# Antibody Fv designs against an archaeal Smr domain-containing protein

Target sequence (residues unprefixed below): MNEIDLHGTGLFDAKLKIIESTTRAYNSDWNGLVFIHGYHGGTAIRDYIRSKHFVQDLASEGLNIPMKLDTSKPGSTSIIFP

Starting Fv (heavy chain H:, light chain L:, each numbered sequentially): VH: EVQLQESGPSLVKPSQTLSLTCSVTGDSISNYKWSWIRKFPGNKLEYMGYIDQSGSTYYHPSLKSRISITRDTSKNQYYLQLNSVTTEDTATYYCASTSKYVWGAGTTVTVSS VL: DIVLTQSPATLSVTPGDSVSLSCRASQSVLSLLHWYQQKSHESPRLLIKYASESLSGIPSRFSGSGSGTDFTLSINSVETEDFGMYFCQQVLLLSHTFGGGTKLEIK

All structures and binding outcomes here are computed predictions, not measurements.

## H:K33Y and L:L93N

With H:K33Y and L:L93N, the design comes out far behind the starting Fv in the prediction and cannot be placed reliably. H:Lys33 in CDR-H1 normally forms a salt bridge with Asp29 and hydrogen-bonds to the Tyr26 backbone, while L:Leu93 in CDR-L3 rests against Leu63. Tyrosine cannot replace that charge, a plausible cause, though asparagine also removes a hydrophobic contact.

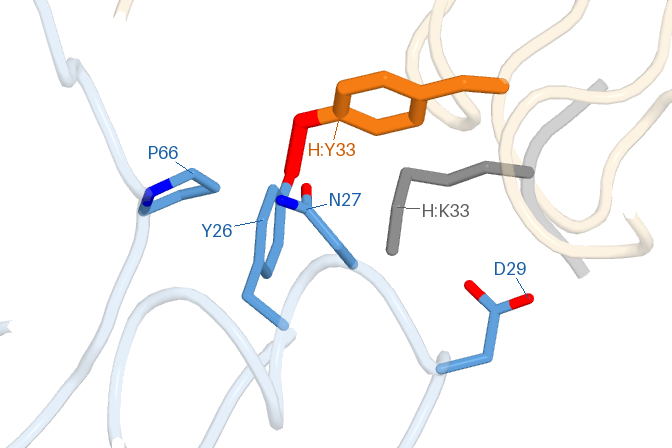
H:K33Y near Tyr26, Asn27 and Asp29, with the old side chain gray, the new one orange and target residues blue. Each close-up shows one of several predicted models, with close polar atoms joined by dashes; only those that persist from model to model count as bonds in the text.

## H:D52N, L:S31G and L:Y50R

Combining H:D52N, L:S31G and L:Y50R ranks far worse, leaving no trustworthy pose. In the starting Fv, H:Asp52 grazes Tyr26, the L:Ser31 backbone hydrogen-bonds to Glu20, and L:Tyr50 lies against Arg24. The new arginine may repel Arg24, and glycine may loosen CDR-L1.

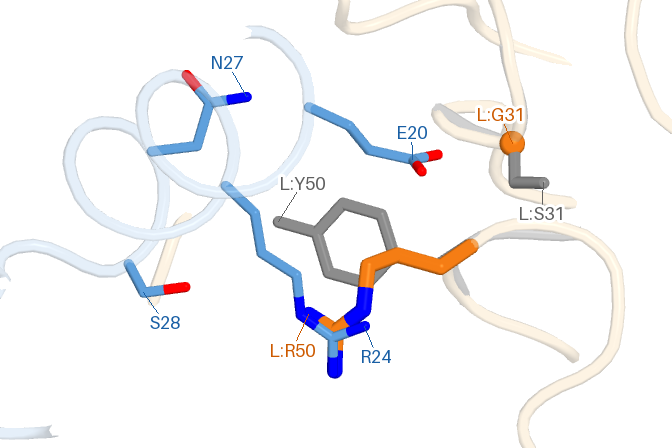
L:Y50R and L:S31G laid onto the earlier pose, near Glu20, Arg24 and Ser28.

## L:L93K and L:L94Q

L:L93K and L:L94Q make the modelled interaction stronger, and this design becomes the current lead. The two CDR-L3 leucines previously touched Leu63 and Tyr26. Now L:Lys93 meets Glu61, L:Gln94 lies along Gly62 and Leu63, and L:Tyr50 gains a hydrogen bond to Ser28. Polar side chains may suit this helix end and loop, although neither change is tested alone.

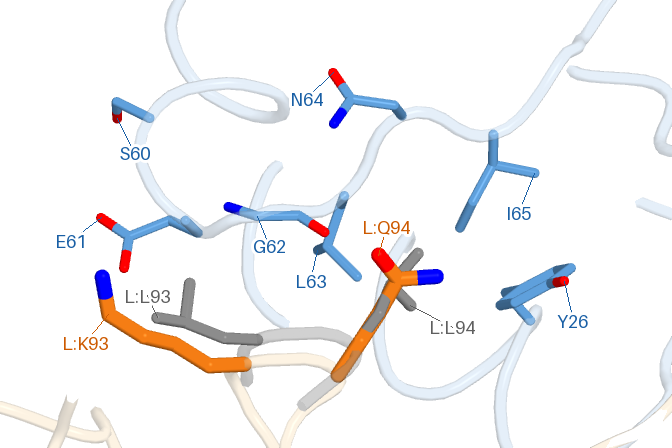
L:L94Q and L:L93K with Tyr26, Glu61, Gly62 and Leu63.

## H:S99N, L:L32W and L:K49E

The design carrying H:S99N, L:L32W and L:K49E falls far behind in the prediction, with its placement uncertain. Glutamate should relieve the repulsion between framework L:Lys49 and Arg24. However, H:Ser99 in CDR-H3 hydrogen-bonds to Asp29 and L:Leu32 fits against Glu20 and Thr23, and larger residues may crowd either site.

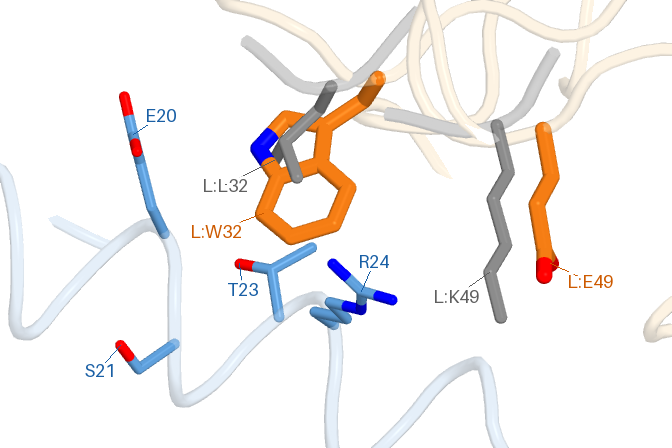
L:L32W and L:K49E beside Glu20, Thr23 and Arg24.

## L:L32V and L:L92I

L:L32V with L:L92I ranks far worse than the current lead. L:Val32 keeps Glu20 but no longer reaches Thr23, which is now contacted by L:Ile92, where leucine had only brushed the target. The backbone hydrogen bond from L:Ser31 to Glu20 disappears too. These beta-branched residues seem to alter how the light chain sits on the helix.

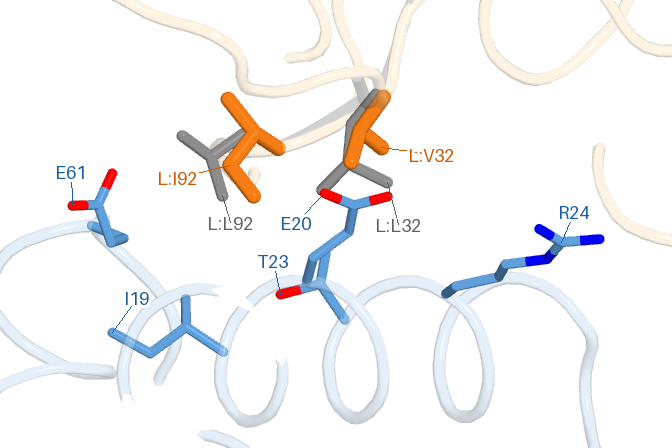
L:L92I and L:L32V near Ile19, Glu20, Thr23 and Glu61.

## H:Y50L, L:S31W and L:Y50F

After H:Y50L, L:S31W and L:Y50F, the modelled interaction is much weaker and no dependable pose emerges. In the current lead, H:Tyr50 hydrogen-bonds to Tyr26 and L:Tyr50 to Ser28. Neither replacement can make those bonds, and tryptophan adds considerable bulk beside Glu20. Any of the three could contribute.

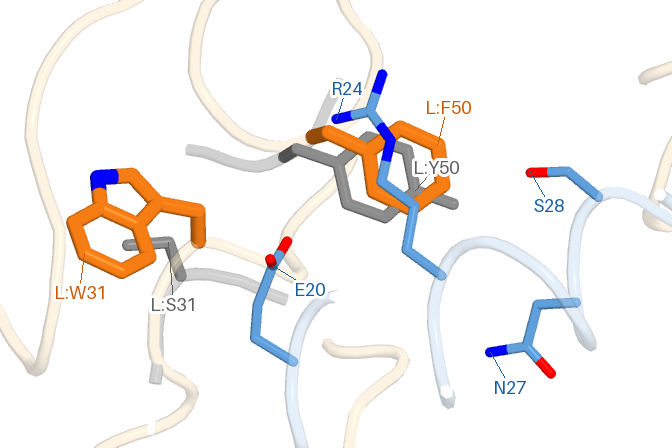
L:Y50F and L:S31W near Glu20, Arg24 and Ser28.

## L:L30V and L:L32K

Changing CDR-L1 by L:L30V and L:L32K ranks far worse, and the binding position is unresolved. Both leucines had pressed against Glu20, with L:Leu32 also covering Thr23. Lysine might look like a partner for the glutamate, but the result suggests that nonpolar shape matters more here.

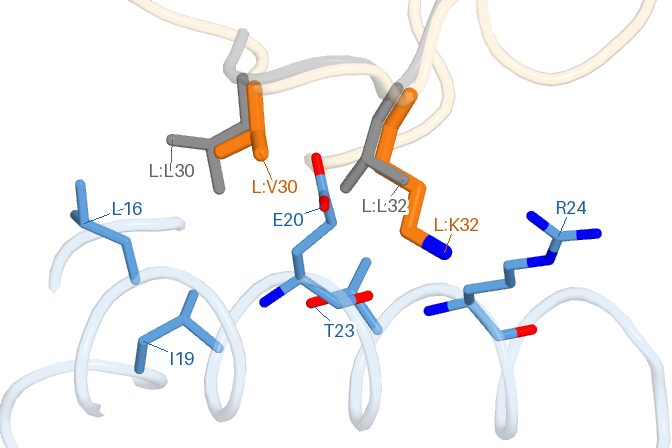
L:L32K and L:L30V overlaid on the earlier pose, near Ile19, Glu20 and Thr23.

## H:Y32R, H:S54I and L:K93S

Together, H:Y32R, H:S54I and L:K93S come out ahead in the prediction and are carried forward as the current lead. H:Arg32 keeps the tyrosine's contact with Asp29 while bringing a complementary charge nearby. In CDR-H2, H:Ile54 reaches Pro82, giving a hydrophobic contact where serine had no lasting one.

L:Ser93 touches Gly62 instead of Glu61, and L:Gln94 gains a backbone-to-backbone hydrogen bond with Gly62 and contact with Asn64. These additions apparently outweigh the lost hydrogen bonds from H:Asp52 to Tyr26 and L:Tyr50 to Ser28, but the credit cannot be divided among the changes.

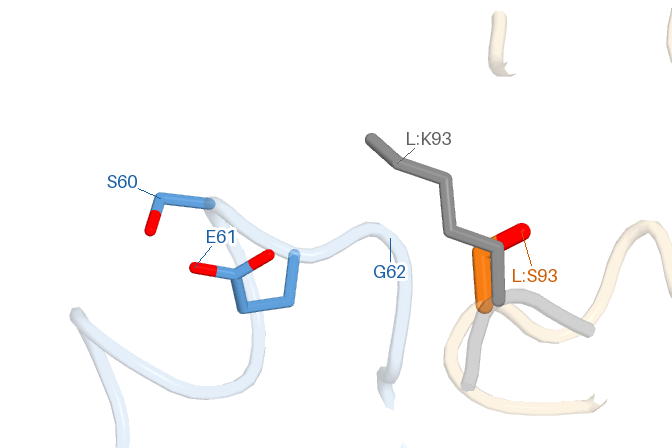
L:K93S beside Ser60, Glu61 and Gly62.

## H:R32H, H:I54S and L:Q94L

H:R32H, H:I54S and L:Q94L weaken the modelled interaction. H:His32 makes a hydrogen bond to Asp29, but H:Ser54 gives up Pro82. L:Leu94 retains only Leu63, losing the glutamine's hydrogen bonds to the Gly62 and Asn64 backbones. The two reversions probably cost more than histidine adds.

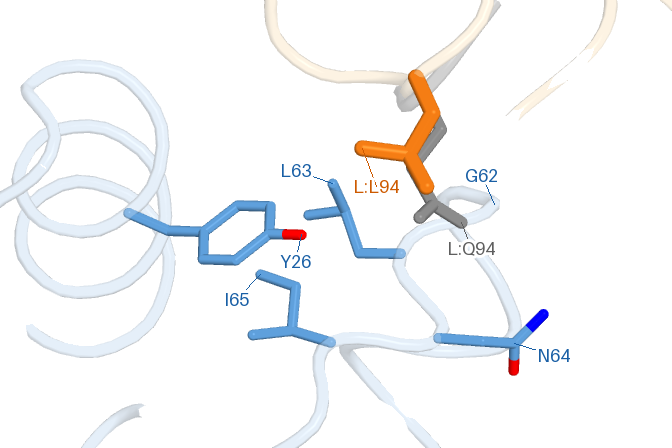
L:Q94L with Gly62, Leu63 and Asn64.

## H:R32N and L:E53D

The pair H:R32N and L:E53D ranks worse than the current lead. L:Asp53 in CDR-L2 preserves the salt bridge to Arg24, whereas H:Asn32 hardly reaches Asp29. Lost reach and charge at H:32 offer the clearer explanation, though the shorter acid may also matter.

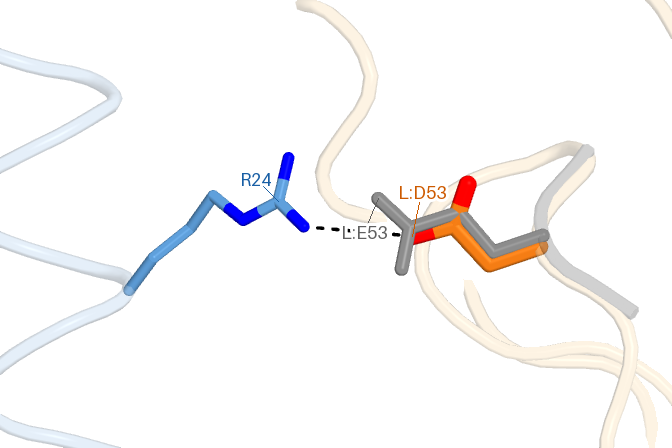
L:E53D next to Arg24.

## H:R32H, L:S95A and L:H96K

With H:R32H, L:S95A and L:H96K, the prediction stays about level, so the current lead is kept. H:His32 again hydrogen-bonds to Asp29, and L:Lys96 turns a faint contact with Asn27 into a hydrogen bond. Neither residue at L:95 engages the target steadily. Extra hydrogen bonds need not improve the ranking, perhaps because polar groups must shed water to form them.

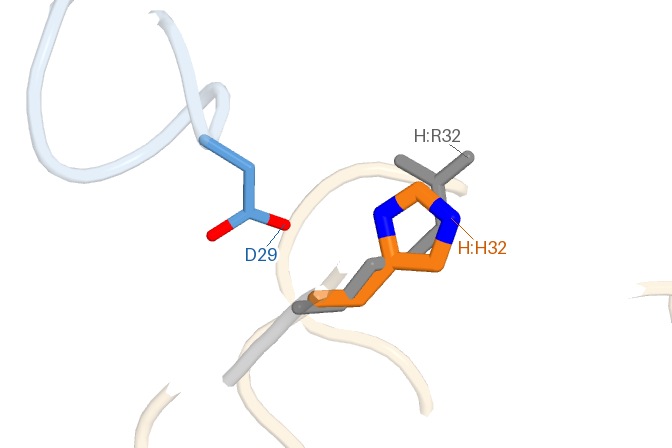
H:R32H next to Asp29.

## L:Y50R, L:V91L and L:L92Q

A design with L:Y50R, L:V91L and L:L92Q ranks far worse and has no reliable placement. Arginine again replaces the ring lying against Arg24, risking repulsion. The CDR-L3 changes could also disturb the backbone hydrogen bond from L:Val91 to Asn27, or the contact of L:Leu92 with Glu61.

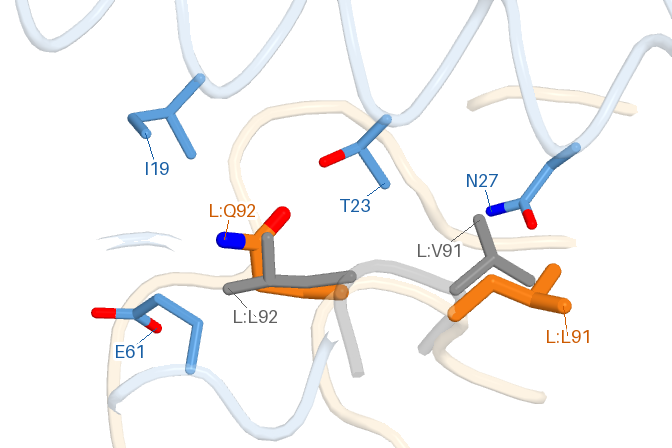
L:L92Q and L:V91L near Thr23, Asn27 and Glu61.

## H:K33I, L:L30I and L:V91L

H:K33I, L:L30I and L:V91L leave the modelled interaction much weaker. H:Ile33 still touches Tyr26 and keeps its backbone bond to Asp29, but loses the salt bridge and the hydrogen bond to the Tyr26 backbone. H:Arg32 takes up a salt bridge with Asp29 without rescuing the design.

L:Ile30 and L:Leu91 keep their contacts, although the backbone bonds from L:Ser31 to Glu20 and L:Gln94 to Gly62 vanish. Both designs lacking H:Lys33 fare badly, suggesting that this lysine is an anchor.

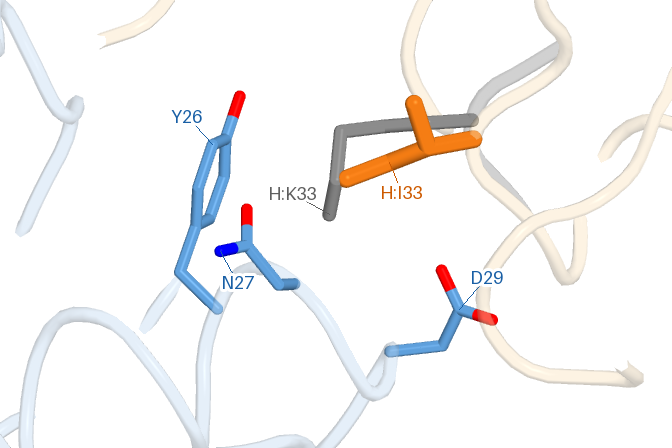
H:K33I with Tyr26, Asn27 and Asp29.

## H:Y50I and L:L30I

Introducing H:Y50I and L:L30I puts the design behind in the prediction. L:Ile30 adds Ile19 to its Glu20 contact, but H:Ile50 loses the tyrosine's hydrogen bond to Tyr26 and makes no stable contact instead. L:Gln94 also drops its backbone bond to Gly62. The added nonpolar contact seems too little to compensate.

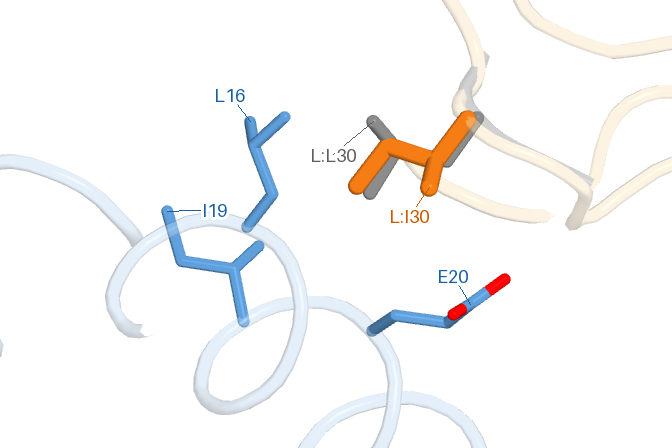
L:L30I beside Leu16, Ile19 and Glu20.

## L:Q94S and L:H96S

Shortening two CDR-L3 side chains through L:Q94S and L:H96S ranks worse. L:Ser94 keeps the hydrogen bonds to Gly62 and Asn64 but no longer nestles against Leu63 and Asn64. L:Ser96 loses a marginal touch on Asn27, and L:Ser93 leaves Gly62. Glutamine's length therefore appears useful alongside its polarity.

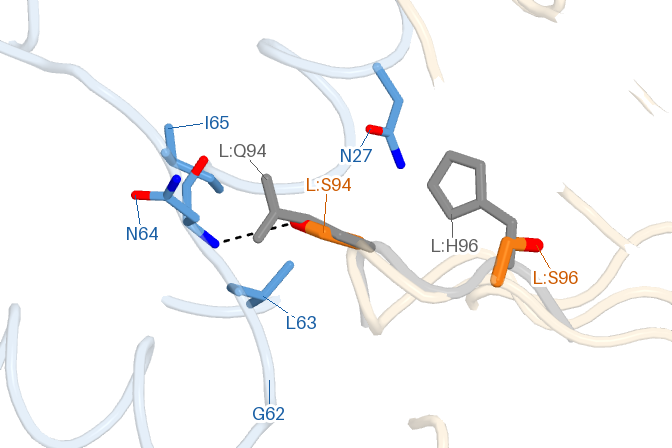
L:Q94S and L:H96S near Asn27, Gly62, Leu63 and Asn64.

## H:R32H and L:H96W

Under H:R32H and L:H96W, the modelled interaction gets weaker. H:His32 bonds to Asp29 as before, while L:Trp96 only skims Asn27, and L:Ser93 and L:Gln94 lose contact with Gly62 and Asn64, respectively. Since an earlier H:His32 design held level, the bulky tryptophan is the likelier cause, perhaps by shifting CDR-L3.

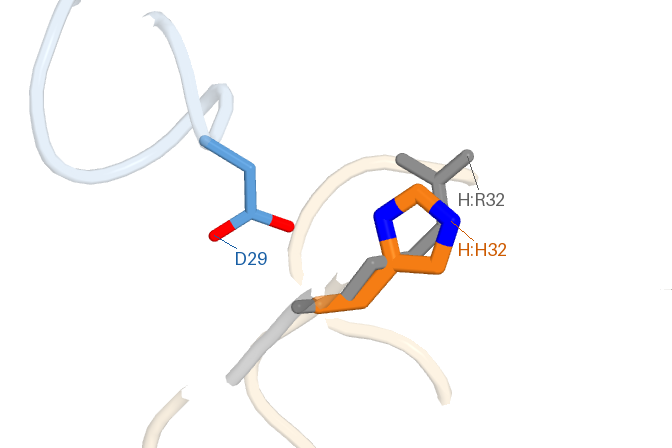
H:R32H with Asp29.

## H:S99D and L:S31K

H:S99D plus L:S31K comes out behind in the prediction. H:Asp99 trades serine's hydrogen bond to Asp29 for a probably repulsive pairing of acids. L:Lys31 keeps the backbone bond to Glu20 but adds no salt bridge. L:Tyr50 regains its bond to Ser28, while those from H:Tyr50 to Tyr26 and L:Gln94 to Gly62 are lost.

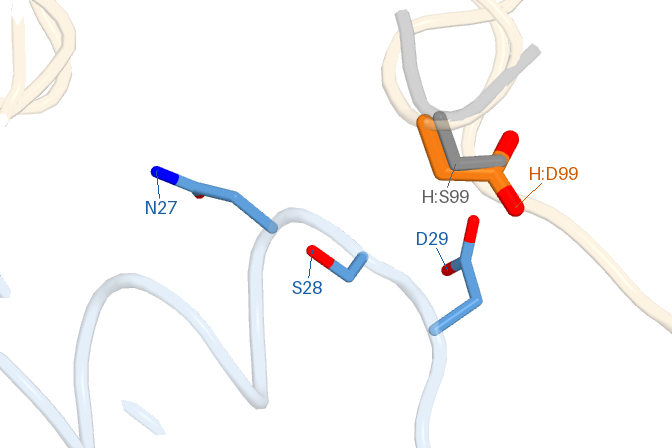
H:S99D near Asn27, Ser28 and Asp29.

## H:N31V and L:S31T

H:N31V and L:S31T leave the ranking essentially unchanged, and the current lead stands. Valine, like asparagine, only grazes Asp29. L:Thr31 keeps the backbone bond to Glu20 and adds another hydrogen bond and closer contact, while L:Gln94 loosens against Asn64. The gains and the loss may cancel.

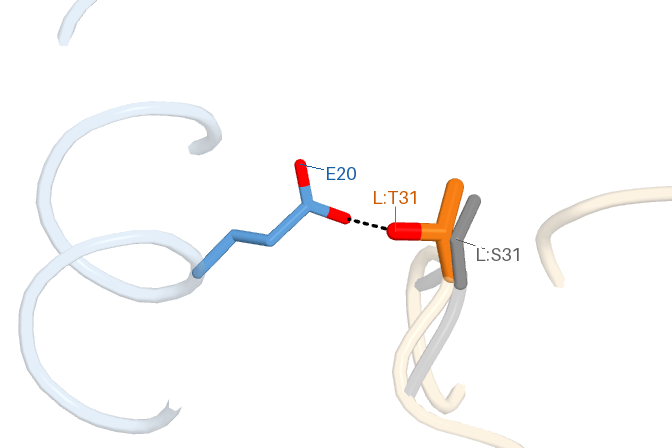
L:S31T next to Glu20.

## The resulting design

The best design differs from the start by H:Y32R, H:S54I, L:L93S and L:L94Q. It comes out far ahead of the starting Fv in the prediction, with a confidently modelled interface.

Final sequence: VH: EVQLQESGPSLVKPSQTLSLTCSVTGDSISNRKWSWIRKFPGNKLEYMGYIDQIGSTYYHPSLKSRISITRDTSKNQYYLQLNSVTTEDTATYYCASTSKYVWGAGTTVTVSS VL: DIVLTQSPATLSVTPGDSVSLSCRASQSVLSLLHWYQQKSHESPRLLIKYASESLSGIPSRFSGSGSGTDFTLSINSVETEDFGMYFCQQVLSQSHTFGGGTKLEIK

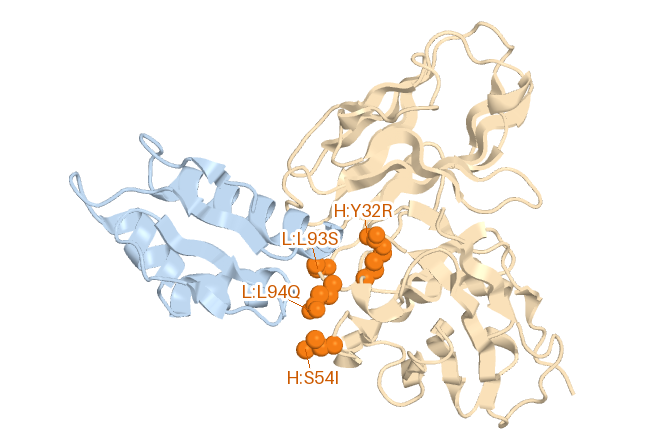
The final complex, with the target pale blue, the binder pale orange and side chains that differ from the start as orange spheres.

## What the predictions favor

Because the changes come in groups, preferences at single positions are inferences. Around Tyr26 and Asp29, the predictions favor positive charge and hydrogen-bond donors: H:Lys33 above all, with H:Tyr50, H:Gln53 and a small, neutral H:Ser99. Arginine suits H:32, where histidine may be tolerated, and hydrophobic H:Ile54 extends the interface to Pro82.

Along the helix from Glu20 to Asn27, they favor leucines at L:30 and L:32, serine or threonine at L:31, and backbone hydrogen bonds from L:31 and L:Val91. Arg24 is best met by the L:Tyr50 ring and acidic L:Glu53. The Gly62 to Asn64 loop suits a small L:Ser93 beside L:Gln94, which is both polar and long enough to lie against it.

The changes to avoid, on these predictions, are removing H:Lys33, replacing either Tyr50 or L:Leu32, putting an acid beside Asp29 or an arginine against Arg24, and adding tryptophan bulk at L:31, L:32 or L:96.